Fitting an antibody to a DjlA N-terminal domain

This site poses a problem of mixed chemistry. Its helices set acidic side chains beside leucines and a phenylalanine, while its loops offer histidines and exposed backbone. A binder must cover the oily patches and still provide partners for the polar groups it buries. The target is a bacterial co-chaperone DjlA N-terminal domain-containing protein, and the binder is an antibody Fv.

Target sequence: MAFKLTLEEALKEALQDDHKVSKYEAKVIRELIMADGKVSEQEKAFLEKALHSNHFDDEAFELLSGVLLRSHLKD

Starting binder: VH: EVQLVQSGAEVKKPGASVKVSCKASGYNITYSILYWVRQAPGQGLEWIGEILTVLSKTNFNEKFKSRATLTVDTSTSTAYLELSSLRSEDTAVYYCARIHGLSYWGQGTLVTVSS VL: DIQMTQSPSSLSASVGDRVTITCKASQNIDNYLAWFQQKPGKAPKGLIYSASNLESGVPSRFSGSGSGTDFTLTISSLQPEDFATYYCQQSGSLSWTFGQGTKVEIK

Computed backbone of the complex, before any changes:
């Protein structure tokens, strides 16, 4: 049986060691959000809060903010 | 190698506006939250507001909400703070900053408002 | 808004002393607390993020602790270059607030 993570659990796991999201962990979070090819309003709000409140490697920040950019451009 | 370089000092009269620039290099400015903070002479740090560049979404300290405008021009990699209806108490050093990993601060821009 | 109160507002210490600065939030901010150092005429410099994590390049004599509402910055062995004003800053809300600052003077 495959283990599934919620977005909040995935973020919490990414922050466990040094309270900073790595590029690898950002890829996991992106895959969870993009699973059905869409970004919901709840997922956009989650990302905005996460980007505002947490620390990221530069590549991680670019990766996740890029999800918002692509979603915004499609809207 | 990330750098934030701000425009030079300004002297303004009460009632005027000022526009402070903050040019980013060493990364793509599209992927940032840029913060604006000021410091009056002999005083502490005061948050003005922020802009999430990818959405052009702003949040402001309520004190500045009616007078401040934050924008980013991604083609020139430059963020702007515009503050209108200036008063003498707006005399301060104005900083831009990017804080989502290592923190990077601009060098500051002194704005002096005098009659 | 979340109020941040620092103590003391100033202190004098000798090179080699252990220095402790406290910061108290008016409501729970979990670990969303940063510490900044500012020298006269210079921009602030980040020291600590998420209450206890050193920014890269910050000397190991600096440490942070606390969560919730009570936070501490410690300098284990004060050096001459540590003369500065220190600010805590909360990011637990969309509205940043800073403590009023603590000026550290070297005897």
């Amino acid at each position: 049986m495959a283990f599934k993570l919620t977005l909040e659990e995935a973020l919490k796991e990414a922050l466990q060691d040094d309270h900073k999201v790595s590029k690898y962990e950002a890829k996991v979070i992106r895959e969870l959000i993009m699973a059905d090819g869409k970004v919901s309003e709840q997922e956009k709000a989650f990302l905005e809060k996460a980007l505002h409140s947490n620390h990221f490697d530069d590549e991680a920040f670019e990766l996740l903010s890029g999800v918002l950019l692509r979603s915004h451009l499609k809207d | 190698e990330v750098q934030l370089v701000q425009s030079g000092a300004e002297v303004k009269k009460p009632g005027a506006s000022v526009k402070v620039s903050c040019k980013a290099s060493g990364y793509n400015i599209t992927y940032s939250i840029l913060y604006w903070v000021r410091q009056a002479p002999g005083q502490g740090l005061e948050w003005i507001g922020e802009i999430l560049t990818v959405l052009s979404k702003t949040n402001f300290n309520e004190k500045f909400k009616s007078r401040a405008t934050l924008t980013v021009d991604t083609s020139t990699s430059t963020a702007y703070l515009e503050l209108s209806s200036l008063r003498s108490e707006d005399t301060a050093v104005y900083y831009c900053a990017r804080i989502h990993g290592l923190s990077y601060w601009g060098q500051g821009t002194l704005v002096t408002v005098s009659s | 808004d979340i109020q941040m109160t620092q103590s003391p507002s100033s202190l004098s210490a000798s090179v080699g002393d252990r220095v402790t600065i406290t910061c108290k939030a008016s409501q729970n901010i979990d670990n969303y607390l940063a510490w900044f150092q500012q020298k006269p005429g210079k921009a602030p410099k980040g020291l600590i993020y998420s209450a206890s994590n050193l920014e890269s390049g910050v000397p190991s004599r600096f440490s942070g602790s606390g969560s919730g509402t009570d936070f501490t910055l410690t300098i284990s062995s004060l050096q001459p270059e540590d003369f500065a004003t220190y600010y805590c800053q909360q990011s637990g809300s969309l509205s940043w607030t800073f403590g009023q600052g603590t000026k550290v003077e070297i005897k």

All structures and binding outcomes here are computed, not measured in the lab. H: and L: mark the binder's heavy and light chains, each numbered sequentially, and unprefixed residues belong to the target. Each round is compared with the parent, the best design so far.

Round 1 introduces H:Y31->H/H:H100->F/L:D30->N. H:Y31 in CDR-H1 rests against E62, H:H100 in CDR-H3 lies on F61 and hydrogen-bonds backbone to backbone with F56, and L:D30 has no steady contact. Should we expect improvement? No, expect a steep decline. The variant cannot be placed reliably on the target, so no contacts are available to explain the loss.

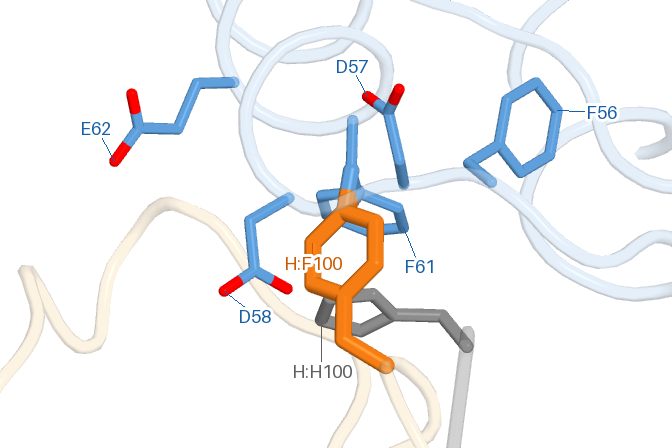
H:H100->F near F56, D58 and F61, with the old side chain gray, the new one orange and target residues blue. The close-ups each come from a single predicted structure, whose polar contacts are dashed; a bond that most other predictions lack is treated as absent in the text.

Round 2 tries H:K57->N/L:Y32->E/L:S93->N. H:K57 in CDR-H2 forms a salt bridge with E48, L:Y32 in CDR-L1 covers S53 and hydrogen-bonds to N54, and L:S93 grazes H52. Would this variant bind more weakly or more strongly? More weakly, the prediction says. The salt bridge becomes a hydrogen bond, L:E32 only brushes S53, and L:N93 finds no steady partner. Despite new packing on E48 and D58 elsewhere, giving up a charge pair and a ring probably costs too much.

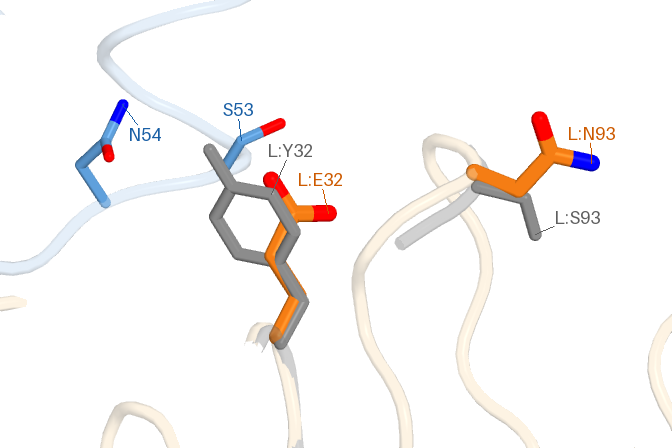
L:Y32->E and L:S93->N beside S53 and N54.

Round 3 makes H:L55->I/L:N53->S. H:L55 in CDR-H2 sits against E48, L68 and H72, while L:N53 in CDR-L2 leans on D18 and H19 and bonds to the D18 backbone. Is this a poorer binder? No, it is predicted to be better, and becomes the parent. Isoleucine keeps the same neighbors, and serine keeps the D18 bond while adding one to H19. That bond may explain the gain, though the mutations are not tested separately.

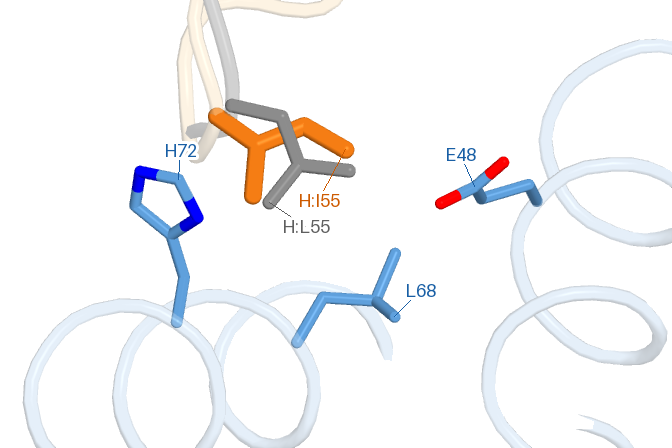
H:L55->I among E48, L68 and H72.

Round 4 brings H:Y31->R/L:S52->D, replacing the tyrosine on E62 and a CDR-L2 serine that skims H19. Is it predicted to be an improvement? No, it is a long step backward. Yet H:R31 forms salt bridges with D58 and E62, and L:D52 hydrogen-bonds to H19. These contacts do not explain the loss, though charges do pay a price for leaving water.

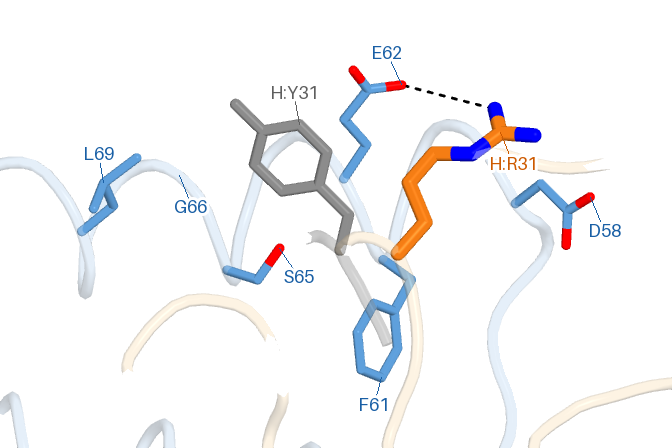
H:Y31->R near D58, E62 and L69.

Round 5 tests H:G101->Y, at a CDR-H3 glycine lying lightly against H55 and F56. Should we expect tighter binding? No, expect a decline. Tyrosine reaches K20, H55, F56 and D57, and L:S50 gains a bond to H55, but the backbone bond between H:H100 and F56 disappears. The added bulk probably shifts the loop out of register.

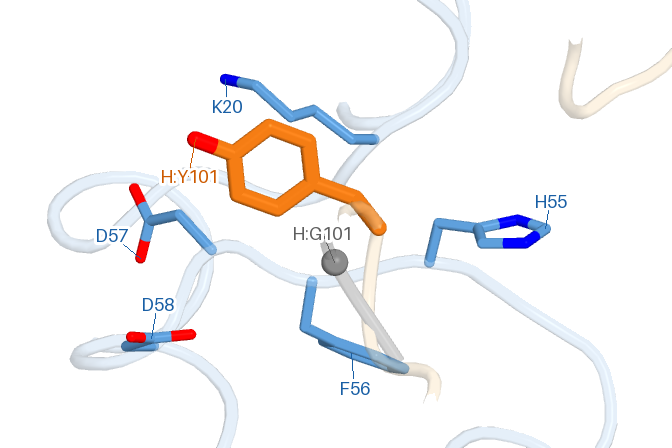
H:G101->Y beside K20, H55, F56 and D57.

Round 6 makes H:I33->Y, where the CDR-H1 isoleucine nestles against L51, H52 and F61. Is modelled binding weaker or stronger? Neither, it is roughly equal, and the parent stays. Tyrosine meets the same residues, suggesting that this largely nonpolar patch accepts a ring without rewarding it.

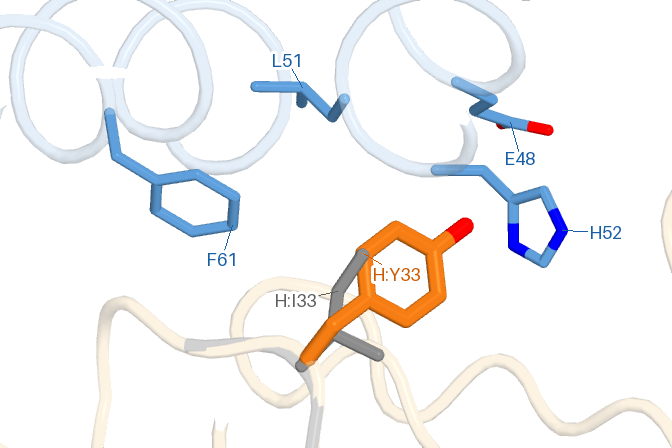
H:I33->Y against L51, H52 and F61.

Round 7 tries L:Y49->N. This framework tyrosine lies across H19, K20 and H55 and hydrogen-bonds to the D18 backbone. Is the variant a poorer binder? Yes, it is predicted to be. Asparagine retains only H55, although L:Y32 gains packing on N54. The short side chain seems unable to span both target loops.

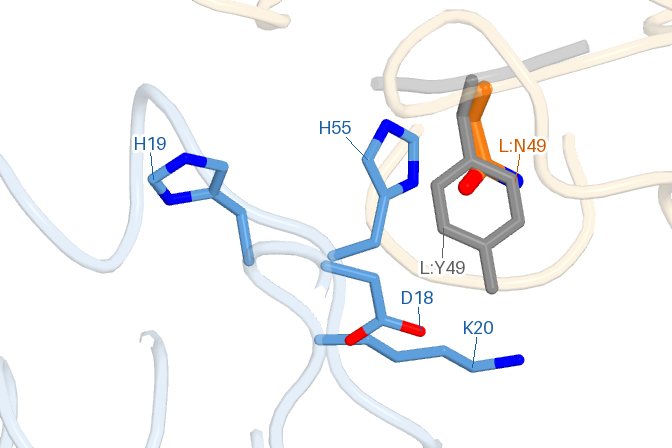
L:Y49->N with D18, H19, K20 and H55.

Round 8 introduces H:S32->A/L:S50->G. H:S32 in CDR-H1 just reaches F61, and L:S50 in CDR-L2 rests on H19. Is an improvement predicted? No, the two designs are about level, so the parent stays. Alanine still grazes F61, while glycine bonds to H19 through its backbone. Neither serine hydroxyl appears essential.

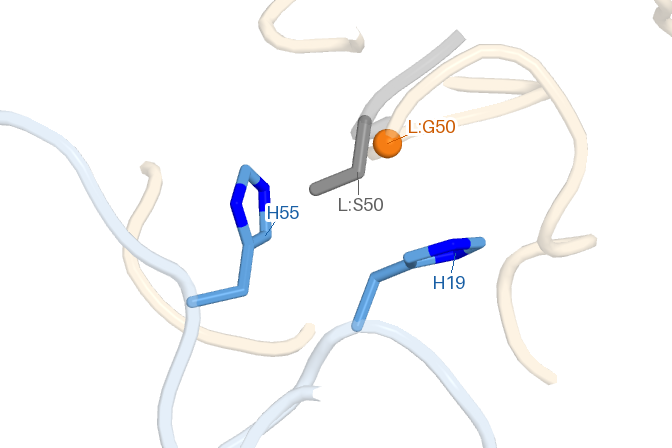
L:S50->G near H19 and H55.

Round 9 combines H:L52->D/L:Y32->M/L:S50->F. H:L52 in CDR-H2 brushes E48 and L68, L:Y32 engages S53 and N54, and L:S50 meets H19. Should we expect the binder to improve? No, expect a large decline. No dependable binding arrangement emerges. An acid near E48 could be repelled and a ring near H19 could crowd it, but both are conjecture.

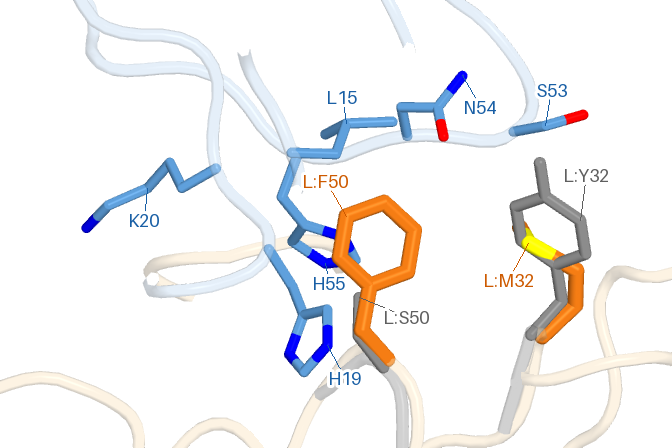
L:S50->F and L:Y32->M laid onto the earlier design's pose, near H19, S53, N54 and H55.

Round 10 makes H:Y31->N/H:E50->N, changing the tyrosine against E62 and a CDR-H2 glutamate hydrogen-bonded to H52. Would binding weaken or strengthen? Neither, by prediction, and the parent is kept. H:N31 still lies on E62, and H:H100 gains packing on D58. Meanwhile H52 loses its bonds to both H:E50 and the L:S93 backbone. Either those bonds matter little or the changes offset each other.

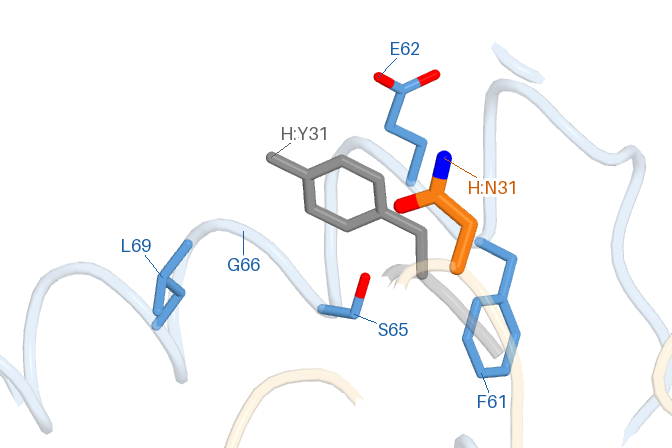
H:Y31->N near F61, E62 and L69.

Round 11 tests H:I99->L, at a CDR-H3 residue in slight contact with H55. Is this a poorer binder? No, it is computed to be better, and becomes the parent. H:L99 now hydrogen-bonds to H55 through its backbone. Moving the side chain's branch farther from the main chain may let the loop settle more comfortably.

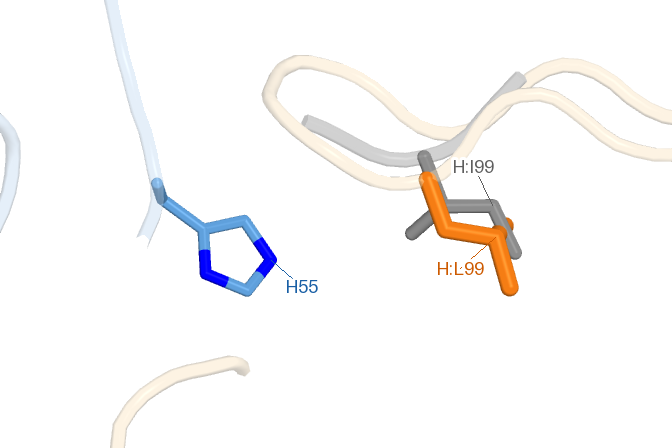
H:I99->L beside H55.

Round 12 introduces H:S32->P/H:G101->P/L:L94->P. The serine grazes F61, the glycine skims H55 and F56, and L:L94 in CDR-L3 presses on H52. Is this predicted to be an advance? No, it is a major setback, with no trustworthy placement on the target. Proline restricts the backbone and removes its hydrogen-bond donor, so any of these loops could be distorted.

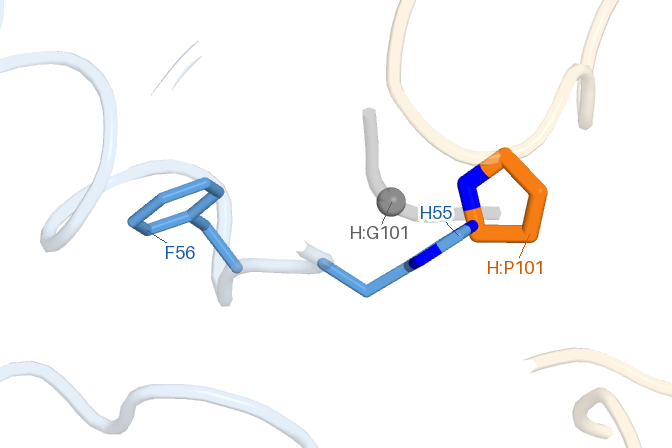
H:G101->P laid onto the earlier design's pose, beside H55 and F56.

Round 13 tries H:L99->N, at the leucine whose backbone bonds to H55. Should we expect improvement? No, expect a decline. Asparagine lies against F61 and loses the H55 bond. H:H100 still bonds to the F56 backbone, but no longer through its own. Leucine's shape and nonpolar character probably help position this loop.

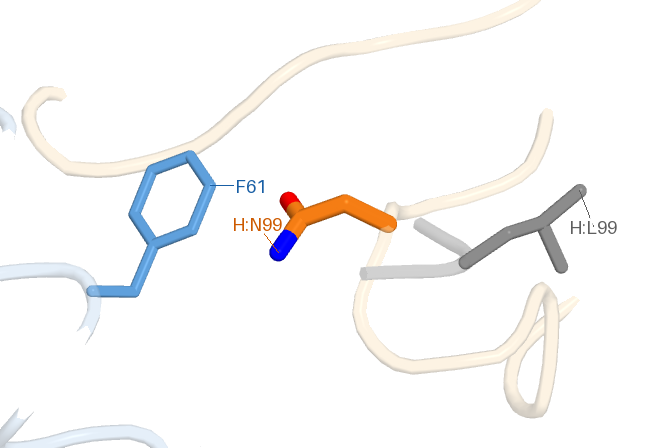
H:L99->N next to F61.

Round 14 makes L:Y49->F, removing the hydroxyl from the tyrosine that bonds to the D18 backbone and covers H19 and H55. Is predicted binding weaker or stronger? It is roughly equal, and the parent stands. Phenylalanine loses the bond but lies across H19, K20 and H55. Read alongside round 7, this suggests that the ring matters more than the hydroxyl.

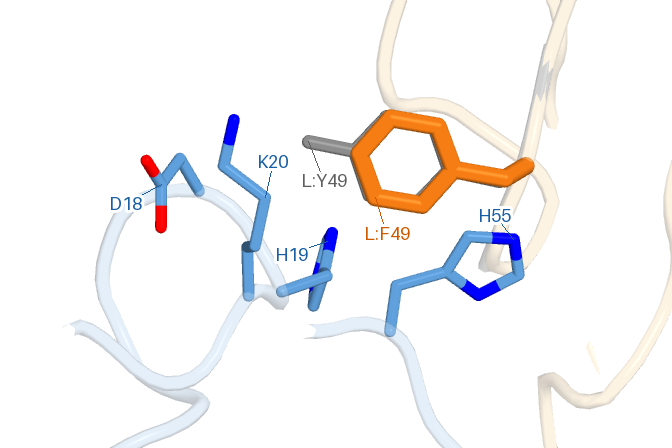
L:Y49->F with D18, H19, K20 and H55.

Round 15 combines H:Y31->F/L:Y32->N/L:Y49->Q. In this parent, the tyrosines contact E62 and L69, S53, and the D18 backbone with H19 and H55, respectively. Is the variant a poorer binder? Yes, far poorer in the prediction. H:F31 keeps its neighbors, but L:N32 only brushes S53 through H55, and L:Q49 holds just a bond to K20. Although H:I33 gains contact with H52, the backbone bonds of H:L99 and H:H100 vanish, as does the L:S53 bond to H19. Losing both light-chain rings plausibly unsettles the wider interface.

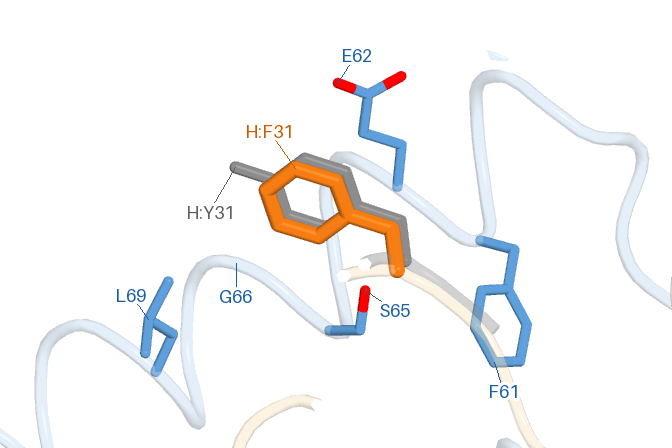
H:Y31->F near E62 and L69.

Round 16 brings H:Y35->I/H:K57->R/L:L94->R. H:Y35 in CDR-H1 grazes H52, H:K57 lies against E48 in a salt bridge, and L:L94 presses on H52. Is it predicted to be an improvement? Yes, and it becomes the parent. H:R57 keeps the salt bridge, H:I35 has no steady contact, and L:R94 scarcely reaches H52. Arginine's broad charged tip may suit E48, but the contacts do not clearly explain the gain, and no single mutation can claim it.

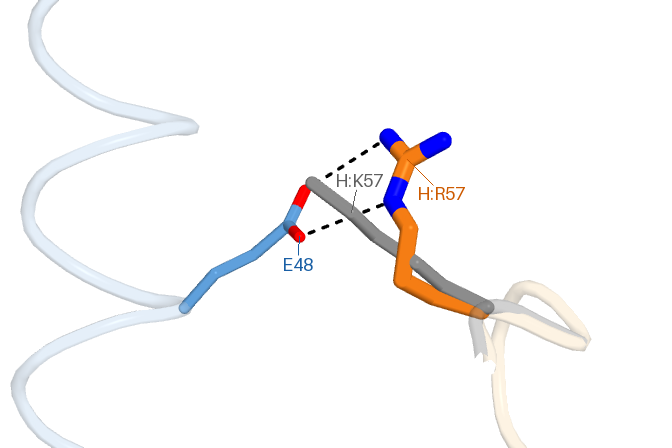
H:K57->R beside E48.

Round 17 tries H:L99->T/L:S50->N, where the leucine's backbone bonds to H55 and the serine rests on H19. Should we expect tighter binding? No, expect a decline. Threonine keeps the H55 bond, asparagine adds one to the H19 backbone, and L:Y32 gains packing on N54. The contacts leave the loss unexplained. Threonine branches near the backbone as isoleucine does and may fit less well, but L:N50 could equally be responsible.

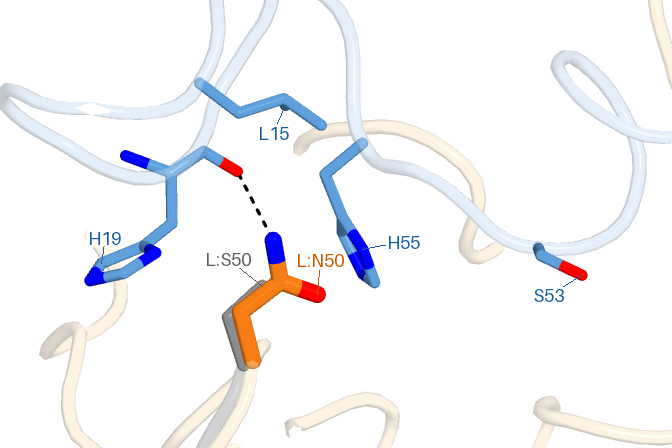
L:S50->N near H19 and H55.

Round 18 makes H:S32->T/H:I55->L/L:S53->N. H:S32 grazes F61, H:I55 sits against E48, L68 and H72, and L:S53 bonds to H19 and the D18 backbone. Would this bind more weakly or more strongly? More weakly, by prediction. Threonine and leucine keep the old contacts, while L:N53 trades the H19 bond for packing. Elsewhere, L:N31 bonds to H19 and H:Y31 reaches G66. Two of these mutations undo round 3, so the result supports that pair, although the threonine may contribute.

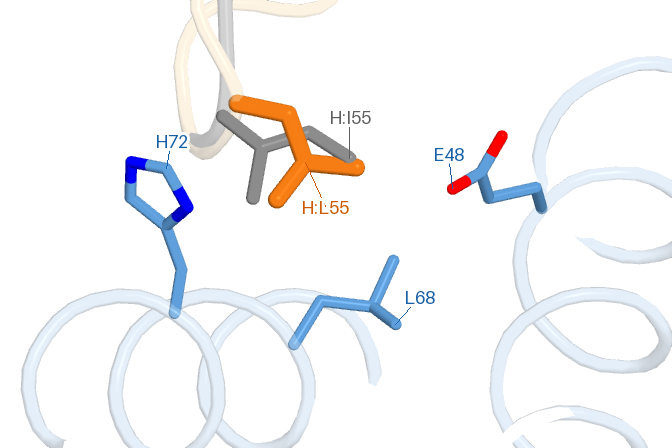
H:I55->L among E48, L68 and H72.

The best design is the one from round 16. It carries H:Y35->I/H:L55->I/H:K57->R/H:I99->L/L:N53->S/L:L94->R and is predicted to bind far better than the start, with a confidently modelled interface.

Final binder: VH: EVQLVQSGAEVKKPGASVKVSCKASGYNITYSILIWVRQAPGQGLEWIGEILTVISRTNFNEKFKSRATLTVDTSTSTAYLELSSLRSEDTAVYYCARLHGLSYWGQGTLVTVSS VL: DIQMTQSPSSLSASVGDRVTITCKASQNIDNYLAWFQQKPGKAPKGLIYSASSLESGVPSRFSGSGSGTDFTLTISSLQPEDFATYYCQQSGSRSWTFGQGTKVEIK

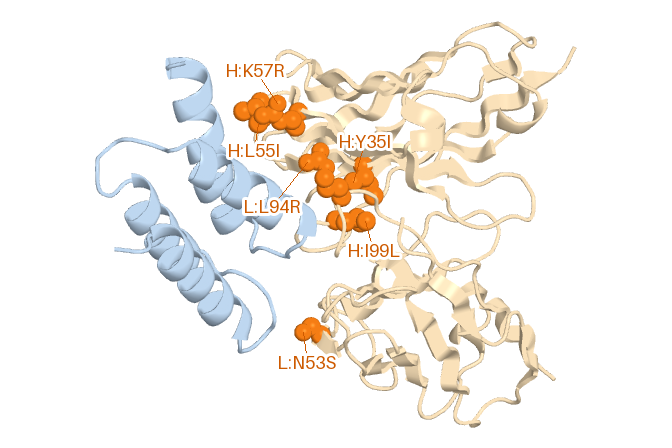
The whole final complex, with the target pale blue, the binder pale orange and side chains that differ from the start as orange spheres.

On the target's helices, the predictions favor nonpolar cover bordered by charge pairs. H:I33 covers L51 and F61, with tyrosine doing equally well, while H:V54 and H:I55 cover S65, L68, L69 and H72. H:R57 pairs with E48 and H:R98 with D58, although the latter and H:V54 are never varied. H52 bonds to H:E50, L:W96 and the L:S93 backbone, and neighboring S53 to L:S91.

On the target's loops, the predictions favor backbone fit and well-placed rings. Leucine at H:99 and glycine at H:101 appear to support the CDR-H3 bonds to H55 and F56, with H:H100 resting on F61. L:49 needs an aromatic side chain across H19, K20 and H55. Small residues suit L:50 and L:53, and tyrosine is the safest choice at L:32, since every variant replacing it declines, always alongside other mutations.

The predictions argue against bulk at H:101, asparagine at H:99 or L:49, and several loop prolines at once. They also warn against chasing contacts for their own sake, since variants with extra salt bridges or hydrogen bonds can still be predicted to bind worse.